Antibody mutations against an inhibitor of cysteine peptidase

The target is an inhibitor of cysteine peptidase from Pseudomonadota, and the binder is an antibody Fv.

Target sequence: MSDRVVTRNDQGRTITVQTGDAIVLRIEENLSTGYNWDIAAESGPVLALQHSEHVAATGGLMGCSGMRLLHFVAQAPGSQPIRLQLRRPWDPPNQAIDQFSVTVVVN

Starting antibody, heavy and light variable domains: VH: EVQLVESGGGLVKPGGSLKLSCAASGFTFSDYFMSWVRQSPEKRLEWVAEVINKPGYVYYPDTLTGRFTISRDNAKNTLYLEMTSLRSEDTAMYYCASIGNDLHYWGQGTLVTVSA VL: DIVMTQSPSSLAVSVGEKVTMSCRSSQSLLKEYQNSNFLAWFQQKPGQSPKMLIYWASFRLSGVPDRFTGSGSGTDFTLTISSVQAEDLAVYYCKQYYKGHTFGGGTKLEIK

A model of the two together, with the target as the first chain:
Amino acid sequence: MSDRVVTRNDQGRTITVQTGDAIVLRIEENLSTGYNWDIAAESGPVLALQHSEHVAATGGLMGCSGMRLLHFVAQAPGSQPIRLQLRRPWDPPNQAIDQFSVTVVVN
Amino acid sequence: EVQLVESGGGLVKPGGSLKLSCAASGFTFSDYFMSWVRQSPEKRLEWVAEVINKPGYVYYPDTLTGRFTISRDNAKNTLYLEMTSLRSEDTAMYYCASIGNDLHYWGQGTLVTVSA
Amino acid sequence: DIVMTQSPSSLAVSVGEKVTMSCRSSQSLLKEYQNSNFLAWFQQKPGQSPKMLIYWASFRLSGVPDRFTGSGSGTDFTLTISSVQAEDLAVYYCKQYYKGHTFGGGTKLEIK
Repeated sequence: MSDRVVTRNDQGRTITVQTGDAIVLRIEENLSTGYNWDIAAESGPVLALQHSEHVAATGGLMGCSGMRLLHFVAQAPGSQPIRLQLRRPWDPPNQAIDQFSVTVVVN
Repeated sequence: EVQLVESGGGLVKPGGSLKLSCAASGFTFSDYFMSWVRQSPEKRLEWVAEVINKPGYVYYPDTLTGRFTISRDNAKNTLYLEMTSLRSEDTAMYYCASIGNDLHYWGQGTLVTVSA
Repeated sequence: DIVMTQSPSSLAVSVGEKVTMSCRSSQSLLKEYQNSNFLAWFQQKPGQSPKMLIYWASFRLSGVPDRFTGSGSGTDFTLTISSVQAEDLAVYYCKQYYKGHTFGGGTKLEIK
């Protein structure tokens, strides 16, 4: 089993992993603003979200920001997108200020 | 060094209008969320308005809807608050605030007094 | 609207003592799937504007001393100062940012 790291640089790509592989998505967010990355369309049998966490104090272009880490397991063969929106809890879904997507193909 | 300097406060009669300014320096203004927060004479803090670092994204509490307008001029590094139909309960110290991950700055405030 | 209630309204302690103050919200501030609590703590020293100390319930801003600890989840939150210093004389406010922004009424800390 191997870990696959997905970052902002993978935006719009298709990545291929094997059944049982772990996937860690890392993406920058600024929690003091109230905006965080929310999973917009994540349901499906191929990927299982294990947990989500925030790791503070990393370097960034706009000053120090933290990282959202999403931990998935590739639990079954198939194809499933990971789609995220940068939004606040009180914003409607169509008012996200940023988006991220990647397609995961599991063999 | 980061500076936020508010101006434009003063004495105004009920029903009047006032436009506050906040001059910003020492950081890349266009990258930051900006807000106005006021503090009443009783020391109660109240969020008044917010503009994020994307055009057209402004936010207000329901209690102030329609009376206050926040705007920013990124070319001049200046935040504004236009207040209309002022009431005695709007009397407060008005702070300009910049909101970031590890950067959170407040100015020294400008006093608005609404009195007959 | 979310109501934020702080207690006690004031307290006095000696330098070196531990202080604990409470903040309660009328609604949960927890986004459960992300363990995200949308709560911040601010310090306002006499004659100064407020400064943020803590965001996301427990994350200290850079430069905030280790003696300040935020904790709690959902509706109940605590700010702890493990060994109070003279310069900690201030009013402490909590603020929710789950839906809009709402400050609590403050806890005044006196040193004596």

The structures and the binding effects described here are all computed, not measured, so read each one as a prediction. Numbering runs sequentially along each chain; H: and L: mark the antibody's heavy and light chains.

In the first round, the modeled complex suggests that H:Y57R + H:N101G, versus the starting design, loosens binding to the target. H:Tyr57, in CDR-H2, packs against the target's Ile97. H:Asn101, in CDR-H3, only grazes the target's Asn30 and Ser65. The model finds no dependable placement for either new side chain, so the contacts cannot say why the pair falls short. The starting design stays the running best.

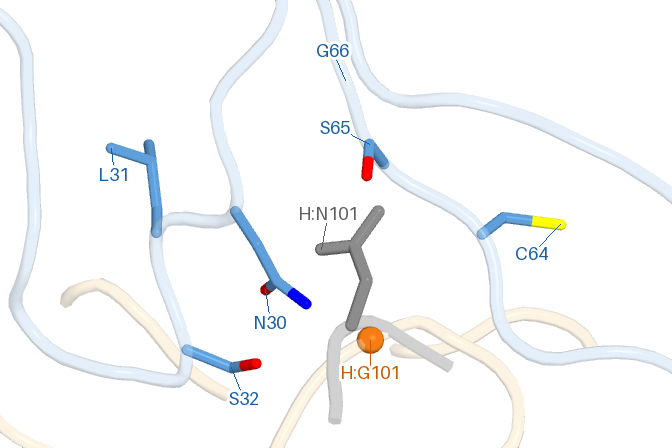
H:N101G near the target's Asn30, Leu31, Ser32, Cys64 and Ser65, with the old side chain gray, the new one orange and the target's residues blue. Dashes in these pictures mark polar contacts in a single prediction; the text goes by what most predictions agree on, which may be fewer bonds.

The next round keeps that heavy-chain pair and adds two light-chain mutations. The H:Y57R + H:N101G + L:Q34N + L:H101F variant is predicted to bind the target better than the running best. H:Arg57 now hydrogen-bonds to the target's Gln95, through both its side chain and its backbone, and packs on it. H:Gly101 makes a backbone hydrogen bond to Asn30. In CDR-L1, L:Gln34 had bonded to the backbone of Trp37, while L:Asn34 makes only light contacts there. In CDR-L3, L:His101 merely brushed Arg88, while L:Phe101 packs on Trp90. The heavy-chain pair did worse alone, so the light-chain pair probably matters, perhaps because a phenylalanine suits an aromatic neighbor like Trp90. All four mutations carry forward.

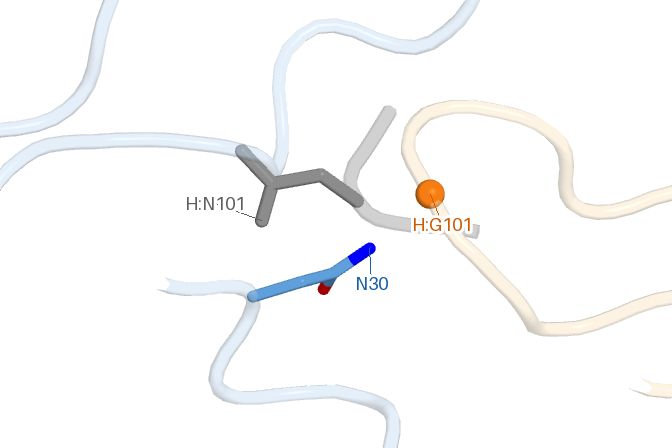
H:N101G beside the target's Asn30, with the old binder laid onto the new pose.

In the third round, our model estimates that H:G101R + H:D102E + L:L61K + L:Y97H greatly diminishes binding. Before the change, H:Gly101 bonds to Asn30 through its backbone, and H:Asp102 lightly touches a stretch that includes the target's Gly63, Cys64 and Ser65. L:Leu61, in CDR-L2, packs on Cys64. L:Tyr97, in CDR-L3, hydrogen-bonds to the backbone of Leu31 and packs on Ser32 and Gly34. None of the replacements settles into a trustworthy position. One possible reason is that L:K61 puts a charge where a greasy side chain had been packing. The running best is unchanged.

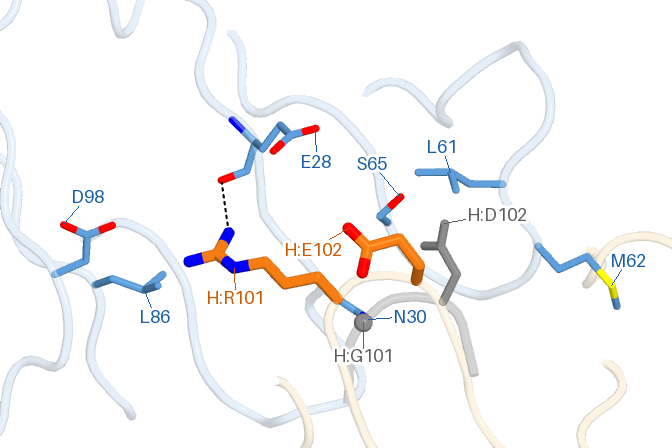
H:D102E and H:G101R near the target's Glu28, Asn30, Met62, Ser65 and Asp98.

For the fourth round, if H:Y59R + L:F38Y + L:Y55L + L:F101E is introduced, the predicted verdict for binding will be severe impairment. H:Tyr59, in CDR-H2, hydrogen-bonds to the target's Tyr35 and Asp91. L:Phe38, in CDR-L1, packs on Gly34 and Pro89. L:Tyr55, a framework residue beside CDR-L2, packs on Leu31, Ser32 and Cys64, and L:Phe101 covers Trp90. The new side chains have no reliable modeled placement. The likely cost is aromatic contact, since three of the four mutations remove a ring. None of them is kept.

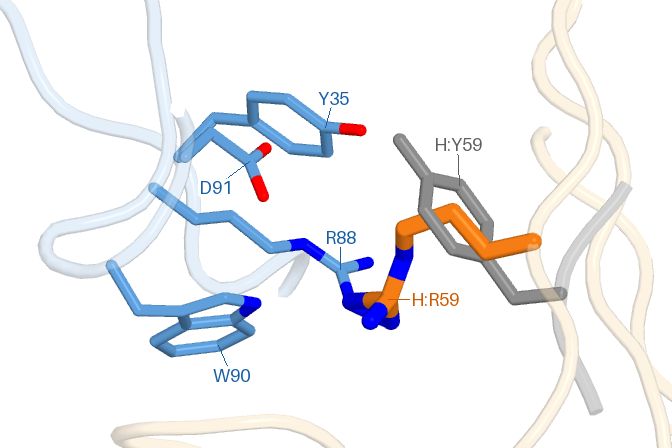
H:Y59R near the target's Tyr35, Arg88, Trp90 and Asp91.

In the fifth round, the modeled complex suggests that L:Y33R + L:F38T + L:F59S + L:K99I, versus the running best, loosens binding to the target by a wide margin. L:Tyr33, in CDR-L1, packs on the target's Asp38 and Ile39 and hydrogen-bonds to the backbone of Ile39. L:Phe38 packs on Gly34 and Pro89, L:Phe59 in CDR-L2 packs on His54, and L:Lys99 in CDR-L3 packs on Trp90. The replacements cannot be placed with any certainty. Threonine and serine are much smaller than phenylalanine, so they probably leave the target's surface poorly covered. The running best stands.

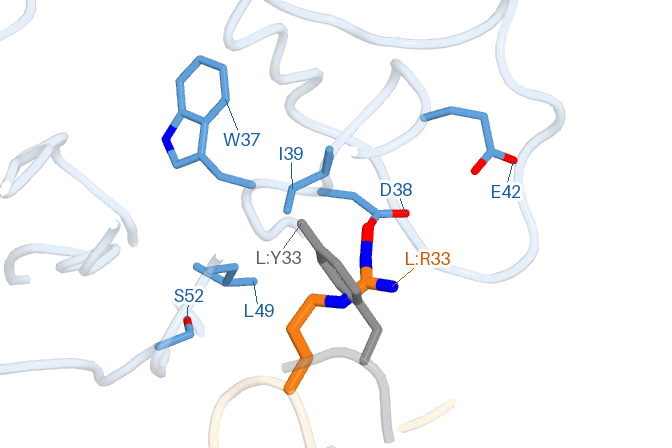
L:Y33R near the target's Trp37, Asp38, Ile39, Glu42 and Ser52.

In the sixth round, the H:I99D + H:L103K + L:Y33S + L:L61F variant is predicted to bind the target far better than the running best. In CDR-H3, H:Ile99 only skimmed Ser32 and Thr33, and H:Asp99 packs on Thr33. H:Leu103 touched Met62 lightly, and H:Lys103 has no lasting contact. L:Ser33 gives up the tyrosine's packing and hydrogen bond at Ile39, keeping only a light touch on Asp38 and Ser52. L:Phe61 packs on Leu31, where L:Leu61 had packed on Cys64. The gain may come partly from that larger aromatic side chain against a hydrophobic residue, though the four mutations were not tested apart. All four carry forward.

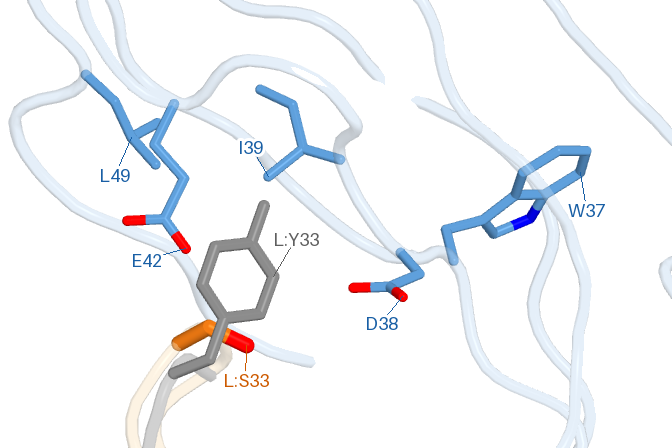
L:Y33S near the target's Trp37, Asp38, Ile39 and Glu42.

In the seventh round, our model estimates that H:V58K + H:G101N leaves binding about unchanged. H:Val58, in CDR-H2, makes no lasting contact with the target, and neither does H:Lys58. H:Gly101 sits lightly against Asn30 and Ser65, while H:Asn101 hydrogen-bonds to the target's Glu28. That extra bond brings no predicted benefit, perhaps because a polar contact of this kind also costs both partners their water. The running best keeps H:Val58 and H:Gly101.

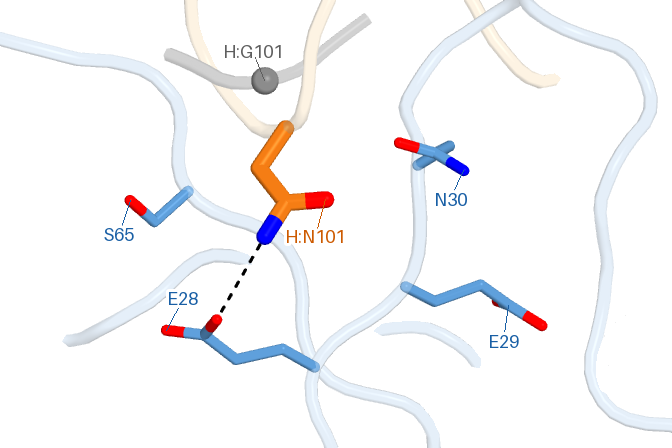
H:G101N near the target's Glu28, Glu29, Asn30 and Ser65.

For the eighth round, if H:F33L + L:F59L + L:F61L + L:F101H is introduced, the predicted verdict for binding will be impairment. H:Phe33, in CDR-H1, packs on the target's Thr33 and Tyr35, and H:Leu33 keeps only Thr33. L:Phe59 packs on His54, Val55 and Ala56, but L:Leu59 just grazes Leu31 and His54. L:Leu61 loses the hold on Leu31, and L:His101 barely meets Trp90. The whole pose also shifts. Exchanging four phenylalanines for smaller side chains probably thins the packing. All four phenylalanines stay in the running best.

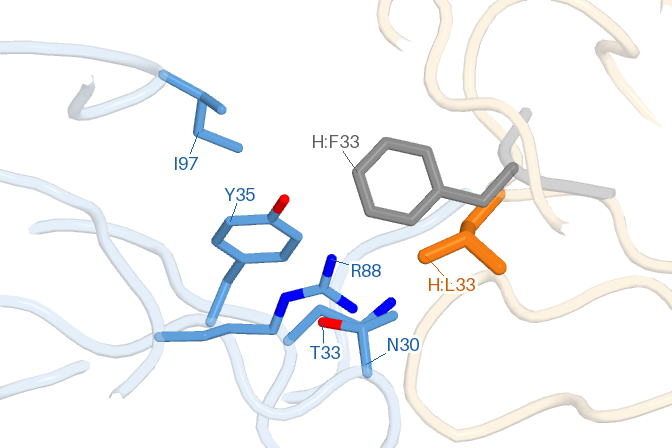
H:F33L near the target's Asn30, Thr33, Tyr35, Arg88 and Ile97.

In the ninth round, the modeled complex suggests that H:F33Y + L:S33T + L:S36A + L:F59L, versus the running best, loosens binding to the target severely. H:Tyr33 still packs on Thr33 and Tyr35, and L:Thr33 touches Asp38 and Ser52 as lightly as the serine did. L:Ser36, in CDR-L1, hydrogen-bonds to the target's Arg68, and L:Ala36 makes no steady contact. L:Leu59 again gives up the packing on Val55 and Ala56 and only brushes His54. The thinner cover from leucine is a plausible part of the loss, but the contacts do not fully explain its size. Nothing is carried forward.

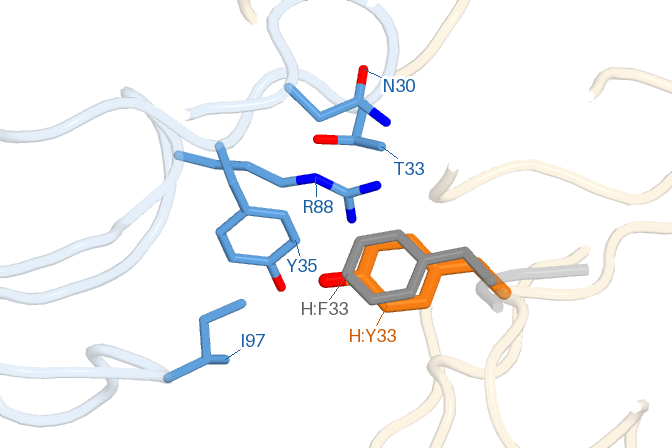
H:F33Y near the target's Asn30, Thr33, Tyr35, Arg88 and Ile97.

In the tenth round, the H:F33L + L:N35R + L:Y55I + L:F101N variant is predicted to bind the target far worse than the running best. H:Leu33 keeps Thr33 but loses Tyr35. L:Asn35, in CDR-L1, barely reaches Ser52, and L:Arg35 has no steady contact. L:Ile55 packs on Leu31, as the tyrosine did, and also on Ser32. L:Phe101 packs on Thr33 and Trp90, whereas L:Asn101 touches nothing steadily. A small polar asparagine probably cannot stand in for an aromatic ring beside Trp90. The running best is unchanged.

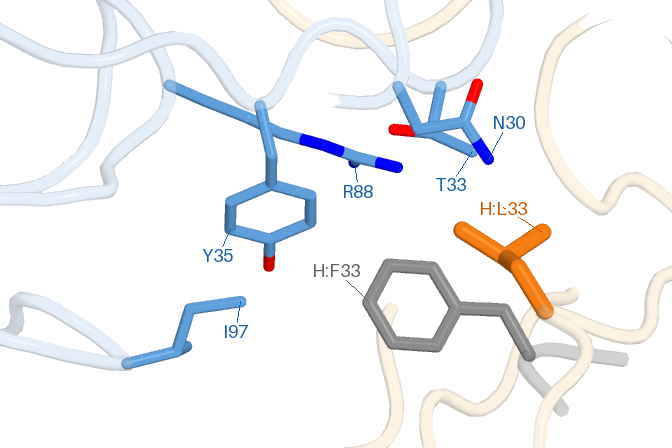
H:F33L, in this round's combination, near the target's Thr33, Tyr35, Arg88 and Ile97.

In the eleventh round, our model estimates that L:F38L + L:Y97W strongly diminishes binding. L:Phe38 packs on the target's Gly34, Asn36 and Pro89, and L:Leu38 holds only Pro89. L:Tyr97 hydrogen-bonds to the backbone of Leu31 and packs on Ser32. L:Trp97 bonds to the backbone of Ser32 instead and packs on Ser32 and Gly34. Elsewhere, L:Trp56 in CDR-L2 loses hydrogen bonds to His54 and to the backbone of Asn30. Leucine's smaller, non-aromatic side chain may contribute, but the two mutations cannot be separated. Neither is kept.

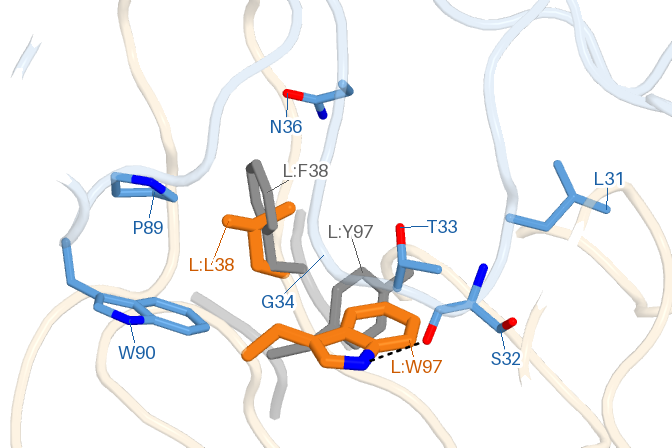
L:Y97W and L:F38L near the target's Leu31, Ser32, Gly34, Asn36 and Pro89.

For the twelfth round, if H:G56M + H:G100S + H:G101L + H:H104Q is introduced, the predicted verdict for binding will be roughly no change. In CDR-H2, position H:56 makes no steady contact before or after. In CDR-H3, H:Ser100 lightly touches Asn30 where the glycine touched nothing, and H:Gln104 stays as loosely placed near Ser32 as the histidine was. H:Leu101 packs on the target's Glu28, Glu29 and Asn30. A greasy leucine against charged and polar residues probably earns little, which would fit the flat result. The running best stays as it was.

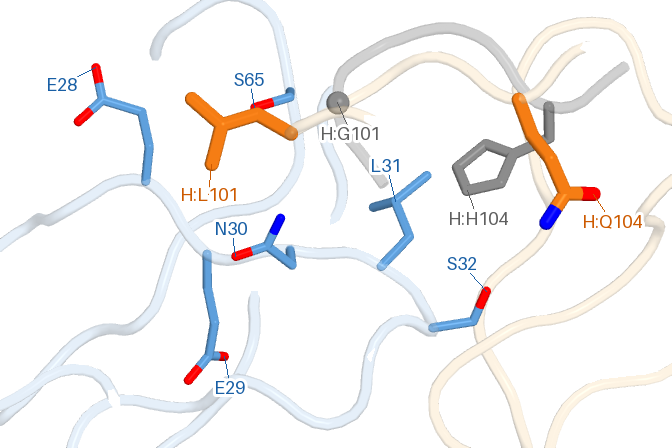
H:G101L and H:H104Q near the target's Glu28, Glu29, Asn30, Leu31 and Ser32.

In the thirteenth round, the modeled complex suggests that H:P55E + L:S36D + L:F38M + L:W56Q, versus the running best, loosens binding to the target. H:Pro55, in CDR-H2, lightly touches Ile97, and H:Glu55 does not. L:Asp36 forms a salt bridge with Arg68 and a hydrogen bond to Asn36, but sits near the like charge of Glu29. L:Met38 loses Asn36 while keeping Gly34 and Pro89. L:Trp56 hydrogen-bonds to His54 and to the backbones of Asn30 and Leu31; L:Gln56 still packs on Leu31 and His54 but makes none of those bonds. Losing them is a likely part of the cost. No mutation is carried forward.

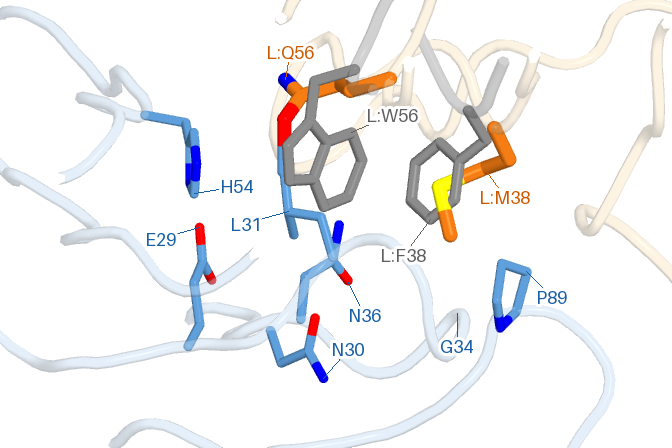
L:W56Q and L:F38M near the target's Asn30, Leu31, Asn36, His54 and Pro89.

In the fourteenth round, the H:G100N + L:S36L variant is predicted to bind the target better than the running best. H:Asn100 makes no steady contact, just like the glycine before it. L:Leu36 trades the serine's hydrogen bond to Arg68 for packing on Asn36. Elsewhere, H:Asp102 now hydrogen-bonds to the side chain and backbone of Ser65, and H:Lys54 in CDR-H2 packs on Ile97. These shifts may help, but the contacts do not show which mutation brings them about. Both carry forward.

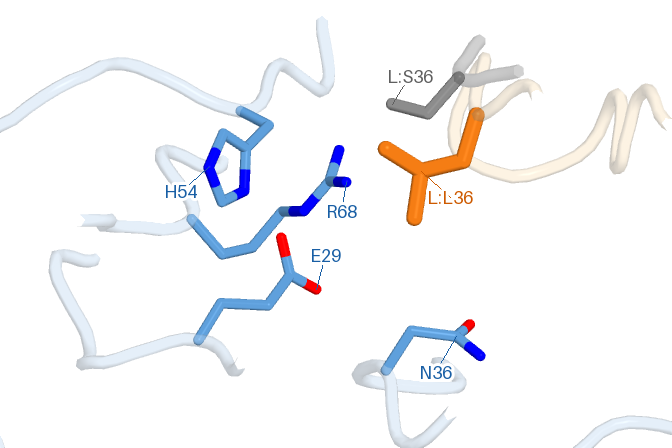
L:S36L near the target's Glu29, Asn36, His54 and Arg68.

In the fifteenth round, our model estimates that H:D102L + L:F59L diminishes binding. H:Asp102 packs on Cys64 and hydrogen-bonds to Ser65, while H:Leu102 only packs on Ser65. L:Phe59 packs on His54 and Val55, and L:Leu59 on His54 and Ala56. Leucine's side chain cannot hydrogen-bond, which probably accounts for some of the loss. The running best keeps H:Asp102 and L:Phe59.

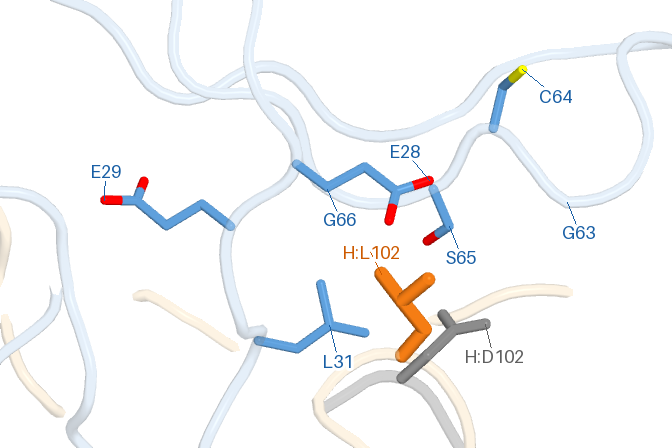
H:D102L near the target's Glu28, Leu31, Gly63, Cys64 and Ser65.

For the sixteenth round, if H:R57H + L:F59Y is introduced, the predicted verdict for binding will be severe impairment. H:Arg57 forms a salt bridge with the target's Asp91, hydrogen-bonds to Tyr35 and Gln95, and packs on Gln95. H:His57 only grazes Gln95. L:Tyr59 keeps His54 but loses Val55. Histidine is shorter and usually uncharged, so it likely cannot replace arginine's pairing with Asp91. Neither mutation is kept.

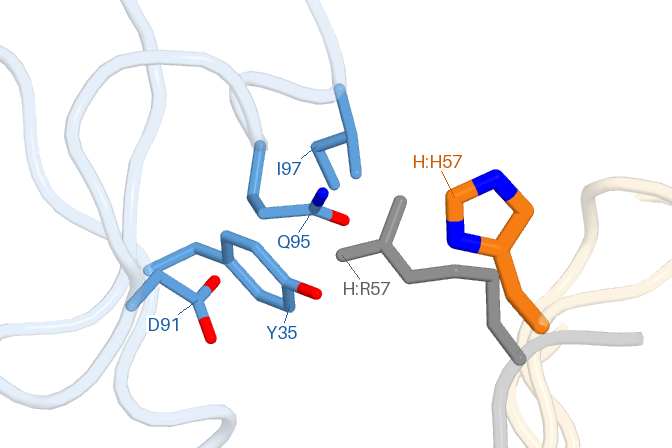
H:R57H near the target's Tyr35, Asp91, Gln95 and Ile97.

In the seventeenth round, the modeled complex suggests that H:Y59F + L:F38Y, versus the running best, loosens binding to the target by a large margin. H:Tyr59 hydrogen-bonds to Tyr35 and Asp91 and packs on Trp90 and Asp91. H:Phe59 only skims Tyr35 and Arg88. L:Tyr38 keeps Gly34 and Pro89 and adds a hydrogen bond to Asn36. Phenylalanine lacks tyrosine's hydroxyl, so the lost bonds at H:59 are a reasonable suspect. The running best is unchanged.

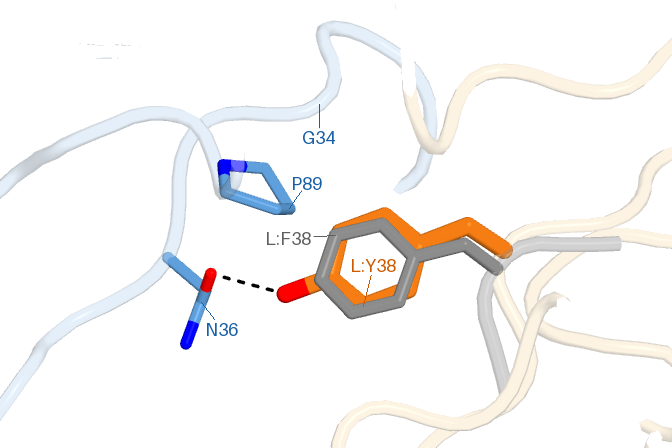
L:F38Y near the target's Gly34, Asn36 and Pro89.

In the eighteenth round, the H:Y59P + L:Y97D variant is predicted to bind the target far worse than the running best. H:Tyr59 has the contacts just described, and L:Tyr97 hydrogen-bonds to the backbone of Leu31 and packs on Ser32 and Gly34. Neither proline nor aspartate gets a dependable placement. Both mutations remove an aromatic ring from the interface, which probably hurts. Neither is carried forward.

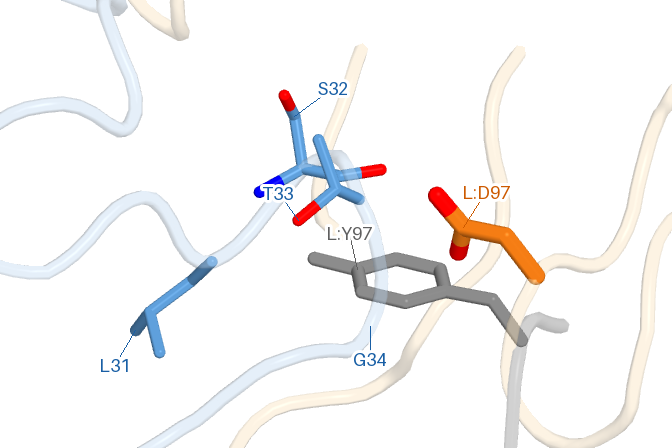
L:Y97D near the target's Leu31, Ser32, Thr33 and Gly34.

The overall best is therefore the design that took on H:G100N + L:S36L, on top of the two earlier sets of kept mutations. It is predicted to bind far better than the starting antibody.

Final antibody, heavy and light variable domains: VH: EVQLVESGGGLVKPGGSLKLSCAASGFTFSDYFMSWVRQSPEKRLEWVAEVINKPGRVYYPDTLTGRFTISRDNAKNTLYLEMTSLRSEDTAMYYCASDNGDKHYWGQGTLVTVSA VL: DIVMTQSPSSLAVSVGEKVTMSCRSSQSLLKESNNLNFLAWFQQKPGQSPKMLIYWASFRFSGVPDRFTGSGSGTDFTLTISSVQAEDLAVYYCKQYYKGFTFGGGTKLEIK

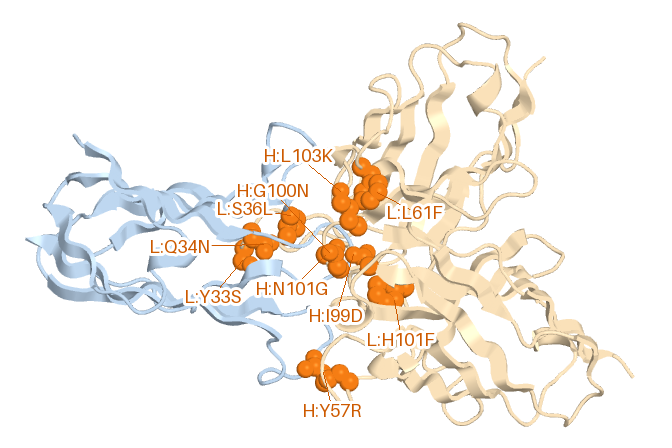
The whole final complex, with the target pale blue, the binder pale orange and the side chains that differ from the start shown as orange spheres.

What does this target want from a binder? On the heavy chain, the predictions favor tyrosine at H:59, where a ring and a hydroxyl together serve Tyr35, Trp90 and Asp91; arginine, phenylalanine and proline there all came in losing combinations. They favor arginine at H:57, for its charge beside Asp91, though it succeeded only alongside light-chain changes. Aspartate at H:102 suits Ser65, and phenylalanine at H:33 suits Thr33 and Tyr35. H:101 looks more forgiving: glycine, asparagine and leucine score alike in their combinations, while arginine appeared in a much weaker one.

On the light chain, the predictions favor aromatic side chains: phenylalanine at L:38, L:59, L:61 and L:101, tyrosine at L:55 and L:97, and tryptophan at L:56. Together they cover Leu31 to Gly34, His54, Pro89 and Trp90. At L:36, leucine arrived with a gain, while alanine and aspartate sat in losing sets. H:Glu50 with Arg88 and L:Lys31 with Asp38 are modeled salt bridges that were never altered, so their value is untested.

The predictions advise against shrinking those aromatic residues, putting acids at L:97 or L:101, or removing the polar groups at H:59 and H:102. Because every round changed several residues at once, these are leanings for each position, not isolated effects.